# Design review: a nanobody against a DUF6894 domain

A phenylalanine stands out in an otherwise highly charged loop of the target, a DUF6894 domain-containing protein from Paracoccaceae. Nearby, a helix offers both acidic and hydrophobic side chains. The binder is a 125-residue nanobody. All structures and binding outcomes here are computed, and none has been tested by experiment.

Target sequence: MSARYYFHLVDSDNFIRDDFGALAIDLADAHRAAAEIIEEFKMEQAHRYNQWHDWKLVVTDDTEQFALILPLAD

Starting nanobody: QVQLVESGGGSVQAGGSLRLSCAASGTTSSVKTYGWFRQAPGKEREGVAALSLVKGVTYYADSVKGRFTVSLDNAKNTVYLQMNSLKPEDTALYYCAATTGASYLSAPPEFMDYWGQGTQVTVSA

A model of the two together, with the target as the first chain:
């Protein structure tokens, strides 16, 4: 059963909100999407930020409950 | 560099329609995502709709889904936002934005490289 998940980038000083979300088939699919977002950020946006290694990708469902929390750094 | 100029704003009664235009000029071939954002007085700027040229898909905020449609006319380098069934809650300053960075799922305002000056939309009850 698919659900809409929101993919936010956060640390202690920054909160980059996902206003659009994406449909995912299940939690595993949401996790794959989260991994793609992290790789895109590292390639395209990370050079804009000095301390992105402290950031996390926080995935919430449509009730704002946390589904996944993934650090950006390995 | 990319320049963005919005037009098409105005006043309309609830239930009405407006079409916003965003004319893009400059190095537009480098744009990977166009987005529409809005900001009502006393509120945070919020994403309304986005068009990813990389994935060829559109995204919508839940509050506008089914009522608004984003599109691009490549020949004119113009992005449109067709707004139907307008509500007073849609009253805001609407901005067009663009980024040359890839963005597959999220197009937050923080990732946008270029912004227009905005066009006002006012929806009366």

Numbering runs sequentially along each chain rather than following an antibody scheme. At the start, the nanobody's CDR2 residues Ala50 and Tyr59 rest against that phenylalanine, target Phe20. Its framework forms salt bridges with target Arg4 and Arg17, while its CDR3 loop spans target Ile16 and the helical stretch from Ala33 to Tyr49.

Every swap is in the nanobody. Each candidate is built from, and compared with, the best design so far, called the parent sequence.

## CDR3 and the Phe20 loop

The first candidate carries Ala107Leu in CDR3 and is much less likely to bind, by the model. Ala107 only grazes target Phe20, and leucine could in principle cover more of the ring. Yet the model cannot place the altered nanobody reliably, so there are no new contacts to explain the drop. The parent sequence stays.

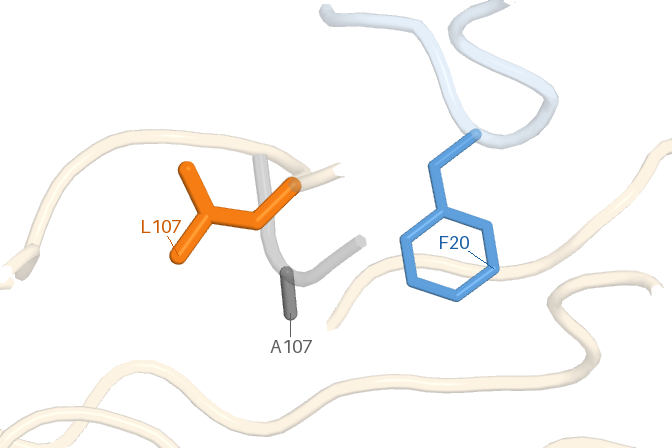
Ala107Leu beside target Phe20, with the old side chain in gray, the new one in orange and target residues in blue. Dashes in these pictures mark polar contacts in a single prediction; only those that persist from model to model count as bonds in the text.

Four CDR3 swaps, Tyr104Lys, Ser106Thr, Glu110Thr and Phe111Tyr, are together predicted to diminish binding and are not kept. The original residues meet target Glu40, Asp18, Ile16 and a largely hydrophobic patch around Leu9 and Phe41, respectively. Burying a new hydroxyl in that patch could be costly, but the candidate's placement is uncertain and no single swap can be blamed.

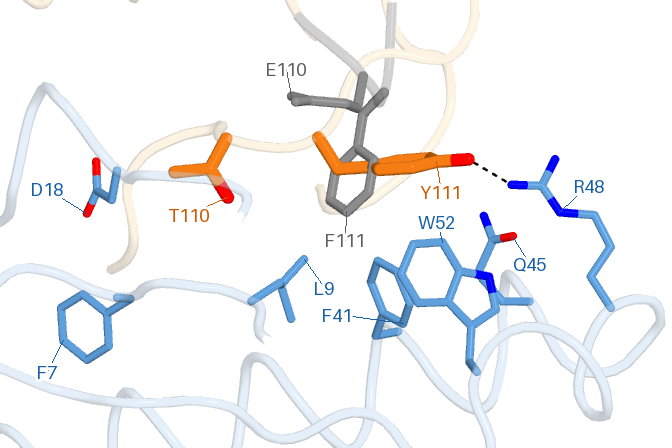
Phe111Tyr and Glu110Thr with target residues including Leu9, Asp18, Phe41 and Trp52.

With Gly101Asn, Tyr104Pro, Leu105Gln and Ala107Pro, computed binding goes down sharply. The parent sequence lays Tyr104 against target Glu40 and Leu105 against target Ala33 and Ile37; the candidate finds no dependable arrangement. Prolines restrict the backbone and glutamine puts a polar group where leucine met hydrophobic residues, either of which might unsettle CDR3.

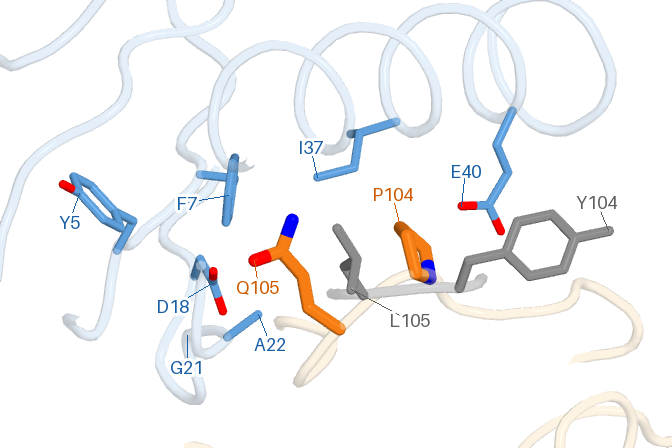
Tyr104Pro and Leu105Gln, overlaid on the parent's pose, near target Phe7, Asp18, Ile37 and Glu40.

The combination of Ala50Glu, Tyr59Phe, Gly101Asp and Tyr104Arg ranks far lower, with no trustworthy model of the complex. Arginine might seem a natural partner for target Glu40, which Tyr104 touches. However, the candidate also brings acids to position 50, against target Phe20, and position 101, at the edge of target Gln45. Both may be unwelcome beside such an acidic surface.

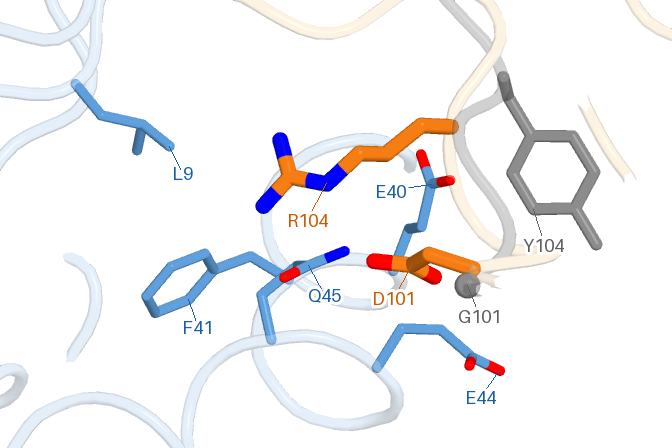
Tyr104Arg and Gly101Asp, overlaid on the parent's pose, with target Leu9, Glu40, Phe41, Glu44 and Gln45.

Ala50Ile, Ala102Trp and Phe111His are jointly predicted to be strongly deleterious. Small side chains against target Phe20 and Glu44 become bulky, and the phenyl ring on target Leu9, Ile16 and Phe41 becomes a more polar imidazole. Crowding and weaker hydrophobic contact are both plausible, though the binding geometry is too uncertain to tell.

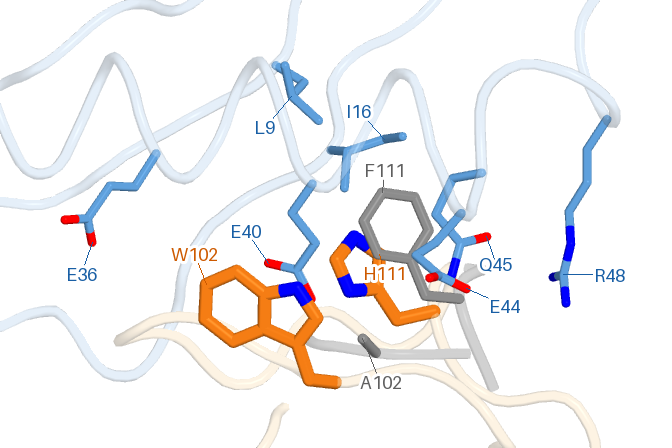
Phe111His and Ala102Trp, overlaid on the parent's pose, among target residues including Leu9, Ile16, Glu40 and Glu44.

A lone charge reversal, Glu110Arg, makes the nanobody far less likely to bind, by the model. Glu110 lies against target Ile16 and has no salt bridge to lose. The candidate cannot be positioned with confidence, and the old contact offers no clear reason why. The starting nanobody remains the parent sequence.

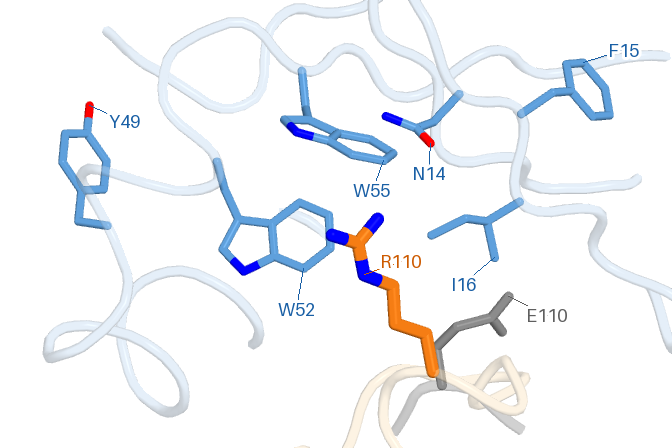
Glu110Arg with target Asn14, Phe15, Ile16, Tyr49, Trp52 and Trp55.

## The helix face at Glu40 and Glu44

Next come Ser103Arg, Tyr104Ile, Ser106Arg and Phe111Ser, which rank much lower as a set. The arginines replace serines near target Glu40 and Asp18, where their charge looks suitable. But the aromatic rings against target Glu40 and the Leu9–Phe41 patch are both removed, and no convincing complex emerges. Added positive charge apparently does not make up for the other changes.

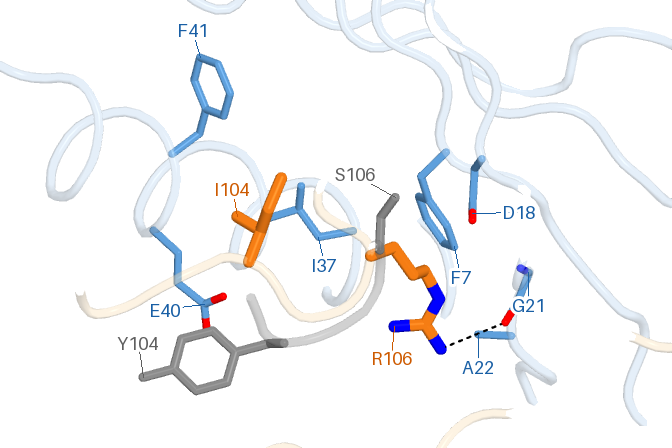
Tyr104Ile and Ser106Arg near target residues including Phe7, Asp18, Ile37 and Glu40.

Ala102Ser is predicted to boost binding substantially. Alanine simply leans on target Glu44, whereas Ser102 hydrogen-bonds to it through the backbone. Neighboring Ser103 gains its own backbone bond to Glu44 and settles against target Glu40 and Phe41. In exchange, nanobody Asp62 loses a hydrogen bond to target Tyr6, and Phe111 leaves target Gln45 and Tyr49.

Alanine has the same backbone groups as serine, so the benefit probably comes from the loop settling differently, with its amides facing the carboxylate. This candidate becomes the parent sequence.

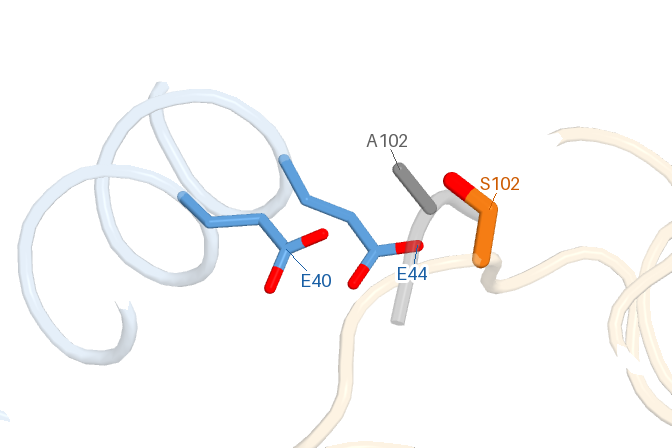
Ala102Ser next to target Glu40 and Glu44.

Adding Ser103Tyr, Leu105Met and Pro108Gln sends computed binding steeply down. Tyr103 still touches target Glu40 but gives up serine's contact with Phe41 and its hydrogen bonds to Glu44. Leu105 by now sits among target Leu9, Ile37, Phe41 and Leu57, and methionine reaches only Leu9 and Ile37. Gln108 trades target Ile16 for Phe20 and a hydrogen bond to Asp18.

Although Ser102 gains a bond to target Glu44, nanobody Arg45 loses its backbone bond to target Arg17. The new polar contacts seem a poor return for these losses, and the swaps are discarded.

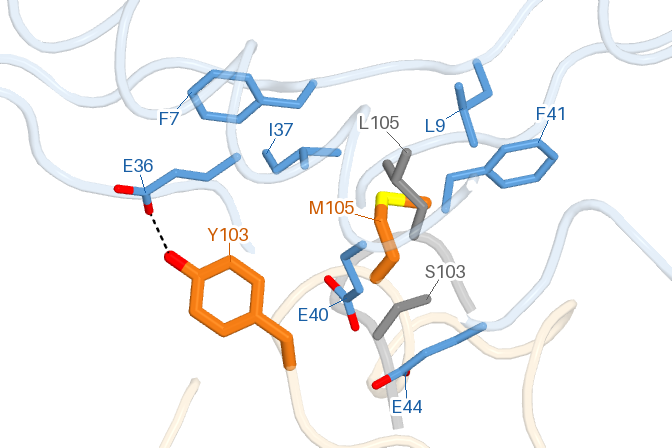
Ser103Tyr and Leu105Met with target residues including Leu9, Ile37, Glu40, Phe41 and Glu44.

Ser102Ile, Leu105Lys and Phe111Gly together leave the nanobody much less likely to bind, by the model, and without a reliable position on the target. Isoleucine may disturb the backbone approach to target Glu44. Lysine puts a charge into leucine's hydrophobic pocket, and glycine removes the ring that meets target Leu9, Ile16, Phe41 and Trp52. Any of these could account for the result.

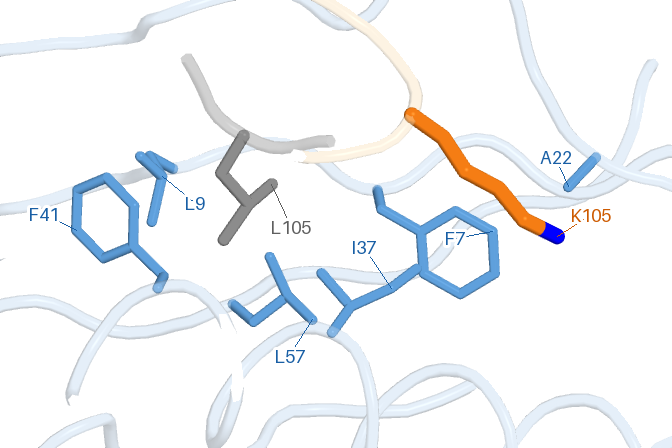
Leu105Lys, overlaid on the parent's pose, among target Phe7, Leu9, Ala22, Ile37, Phe41 and Leu57.

## The surface from Ile16 to Phe20

Ser52Asn in CDR2, with Pro108Leu and Glu110Arg in CDR3, is predicted to be beneficial, and all three swaps are carried forward. Proline touches only target Ile16, while Leu108 extends to Asp18 and Phe20 as well. Arg110 stays against Ile16, and nanobody position 52 has no lasting contact in either form. Ser106 gains a hydrogen bond to target Glu44 as Ser103 slips off Phe41.

Leucine's wider coverage is a plausible contributor, though it is not tested alone. Glu110Arg, so costly by itself in the starting nanobody, is evidently acceptable in this setting.

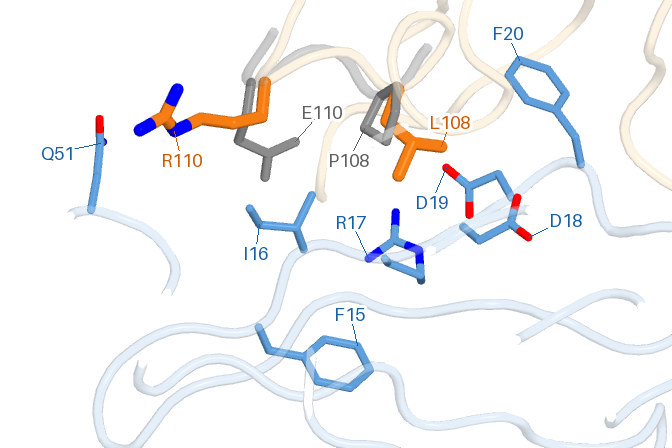
Pro108Leu and Glu110Arg along target residues Phe15 to Phe20, with Gln51 also drawn.

The candidate with Ser106Ala, Ala107Leu, Pro109Ala and Asp113Glu ranks higher and becomes the parent sequence. The contacts do little to explain this. Ala106 gives up serine's hydrogen bond to target Glu44, Leu107 touches target Phe20 as alanine did, and Leu108 loses its contact with that ring. Positions 109 and 113 have no persistent partner before or after.

Ala107Leu also ranked far lower in the starting nanobody, so its effect appears to depend on the surrounding sequence. Replacing the adjacent prolines may help the loop accommodate it.

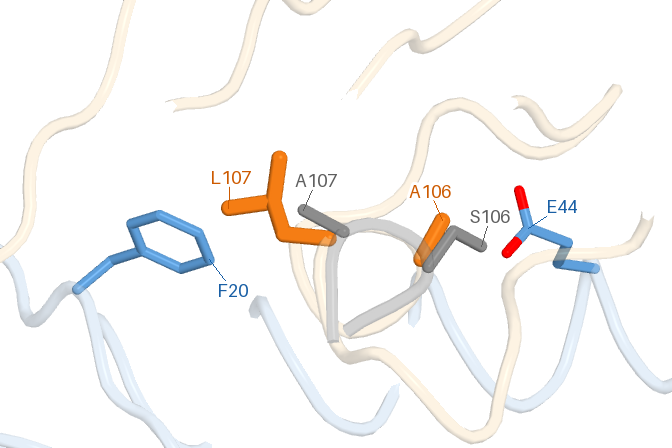
Ala107Leu and Ser106Ala with target Phe20 and Glu44.

Ala50Trp, alone in CDR2, is predicted to diminish binding severely and is set aside. Alanine's methyl group already reaches target Phe20, and with tryptophan the model finds no well-defined complex. Aromatic rings often pair well, but the likely reading is that this spot lacks room for an indole.

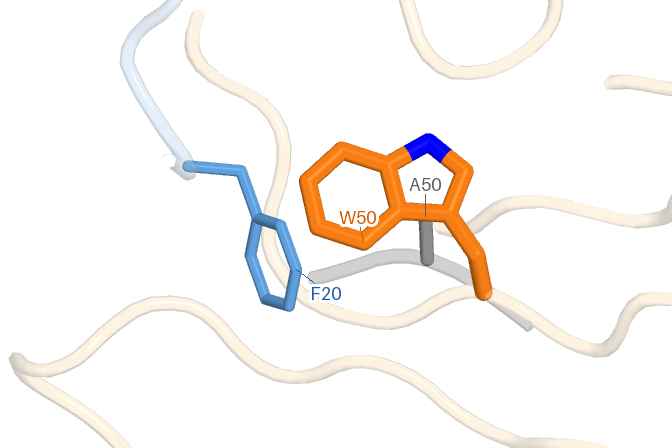
Ala50Trp beside target Phe20.

## The pocket at Leu9, Ile37 and Phe41

Tyr104Phe, Leu105Asp and Leu107Val rank far below the parent sequence. There, Tyr104 lies against target Phe7, Asp18 and Ile37, hydrogen-bonds to Asp18 and the backbone of Gly21, and bonds to Glu40 through its own backbone. Phenylalanine lacks the hydroxyl for the side-chain bonds. Aspartate brings a charge to the hydrophobic pocket, and valine shortens the reach toward target Phe20. These liabilities are inferred, since the candidate's placement is unresolved.

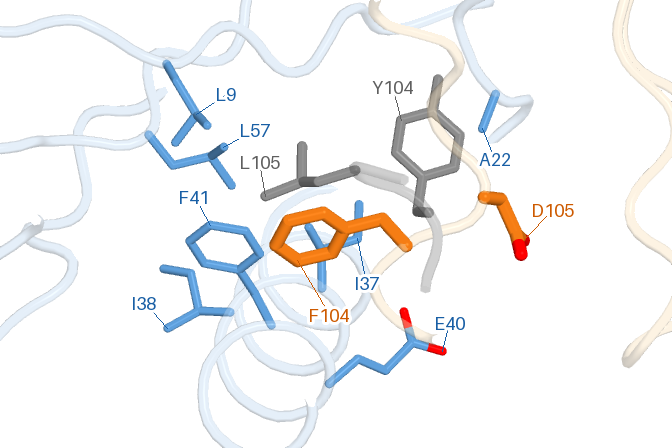
Tyr104Phe and Leu105Asp, overlaid on the parent's pose, near target residues including Leu9, Ile37, Phe41 and Leu57.

With Lys55Tyr, Tyr104Phe and Leu105Ala, computed binding again goes far down. The nanobody adopts a different pose. Its CDR2 position 55 exchanges a salt bridge to target Glu40 for contact with Ile16 and Trp52. Ala105 only skims target Ile37 and Glu40, while Phe104 moves onto target Leu9, Ile37, Phe41, Trp52 and Leu72.

The ring thus takes over much of the surface that leucine vacates, but without tyrosine's hydrogen bonds. This suggests that covering the hydrophobic patch is not sufficient by itself.

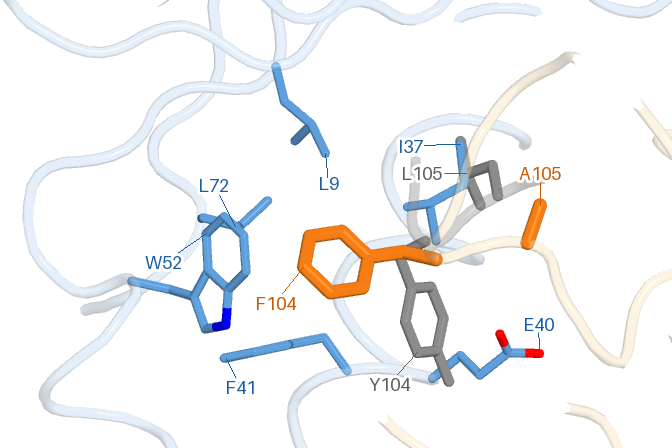
Tyr104Phe and Leu105Ala, with the parent laid onto the new pose, near target residues including Leu9, Ile37, Phe41 and Trp52.

## CDR2 at Phe20 and CDR3 at the helix

Tyr59Asp is predicted to be deleterious, so tyrosine stays. Both residues touch target Phe20, so the contact itself survives. A short, charged side chain is presumably a poorer neighbor for the phenyl ring than a broad aromatic one.

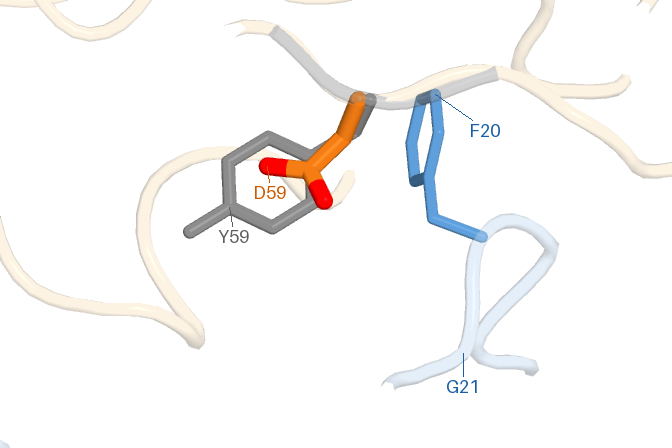
Tyr59Asp with target Phe20 and Gly21.

A candidate combining Ala50Val, Tyr59Phe and Ala106Glu is considerably less likely to bind, by the model. Val50 and Phe59 both keep contact with target Phe20. Where alanine only brushes target Glu44, Glu106 presses close to that like charge, touches Phe41 and hydrogen-bonds to Gln45. Ser102 and Ser103 lose their hydrogen bonds to Glu44. Repulsion is the leading suspect, though the CDR2 swaps may contribute.

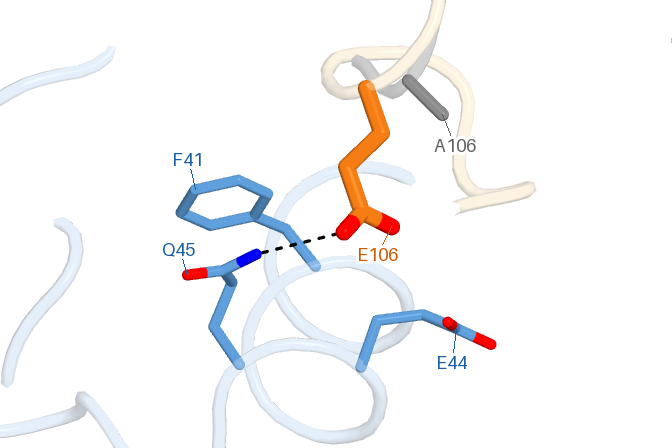
Ala106Glu among target Phe41, Glu44 and Gln45.

Tyr59Asn, Ser103Lys and Leu108Trp rank much lower and are not adopted. Asn59 keeps target Phe20 and adds a hydrogen bond to Arg4. Lys103 abandons target Glu44 for a salt bridge with Glu36 and a backbone bond to Glu40. Trp108 retains target Ile16 and Asp18, spreads onto Leu9 and Ile37, and bonds to the backbone of Phe7.

Ser102 gains contact with target Glu40 and a bond to Glu44, while Tyr104 bonds to target Glu36 but leaves Phe7. Nanobody Lys55 and Asp62 lose their salt bridges to target Glu40 and Arg4. The many new contacts seem to come at the expense of a better arrangement.

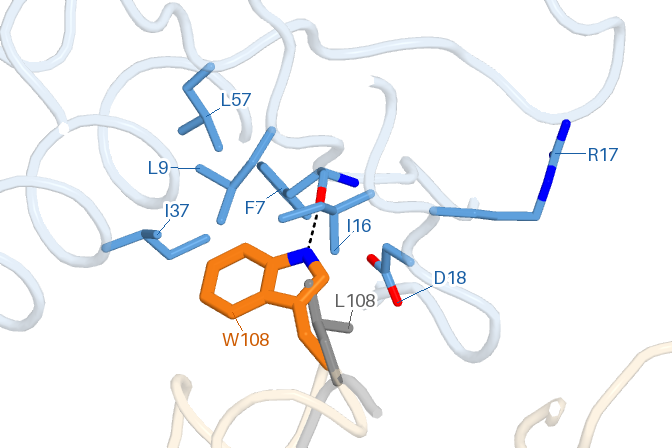
Leu108Trp with target residues including Phe7, Leu9, Ile16, Asp18 and Ile37.

## The interface as a whole

The best design carries Ser52Asn, Ala102Ser, Ser106Ala, Ala107Leu, Pro108Leu, Pro109Ala, Glu110Arg and Asp113Glu. It ranks far above the starting nanobody, and its interface is predicted with confidence.

Final nanobody: QVQLVESGGGSVQAGGSLRLSCAASGTTSSVKTYGWFRQAPGKEREGVAALNLVKGVTYYADSVKGRFTVSLDNAKNTVYLQMNSLKPEDTALYYCAATTGSSYLALLARFMEYWGQGTQVTVSA

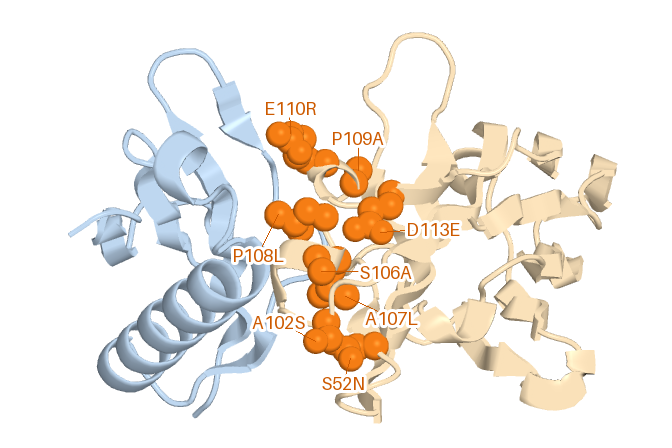
The final complex, with the target in pale blue, the nanobody in pale orange and side chains that differ from the start as orange spheres.

The predictions favor small polar residues at nanobody positions 102 and 103, where the backbone can hydrogen-bond to target Glu44. Serine at 102 is the only gain traced to a single swap. Support for the other CDR3 preferences comes from contacts and combined swaps. Tyr104 supplies a ring and a hydroxyl near target Phe7, Asp18 and Gly21. Leu105 fills the pocket of target Leu9, Ile37, Phe41 and Leu57, with Phe111 alongside on Leu9, Phe41 and Trp52.

At target Phe20, the predictions favor a small residue at nanobody position 50 and tyrosine at 59. Leu107, Leu108 and Arg110 cover target Phe20 and Ile16, although the swaps at 107 and 110 rank far lower when made alone in the starting nanobody. Around the edge, nanobody Glu44, Lys55 and Asp62 pair with target Arg17, Glu40 and Arg4, respectively.

The predictions argue against tryptophan at 50 and aspartate at 59. More tentatively, they disfavor a charge at 105, an acid at 106, loss of the ring at 111, and bulky swaps that gain contacts while pulling the CDR3 backbone away from target Glu44.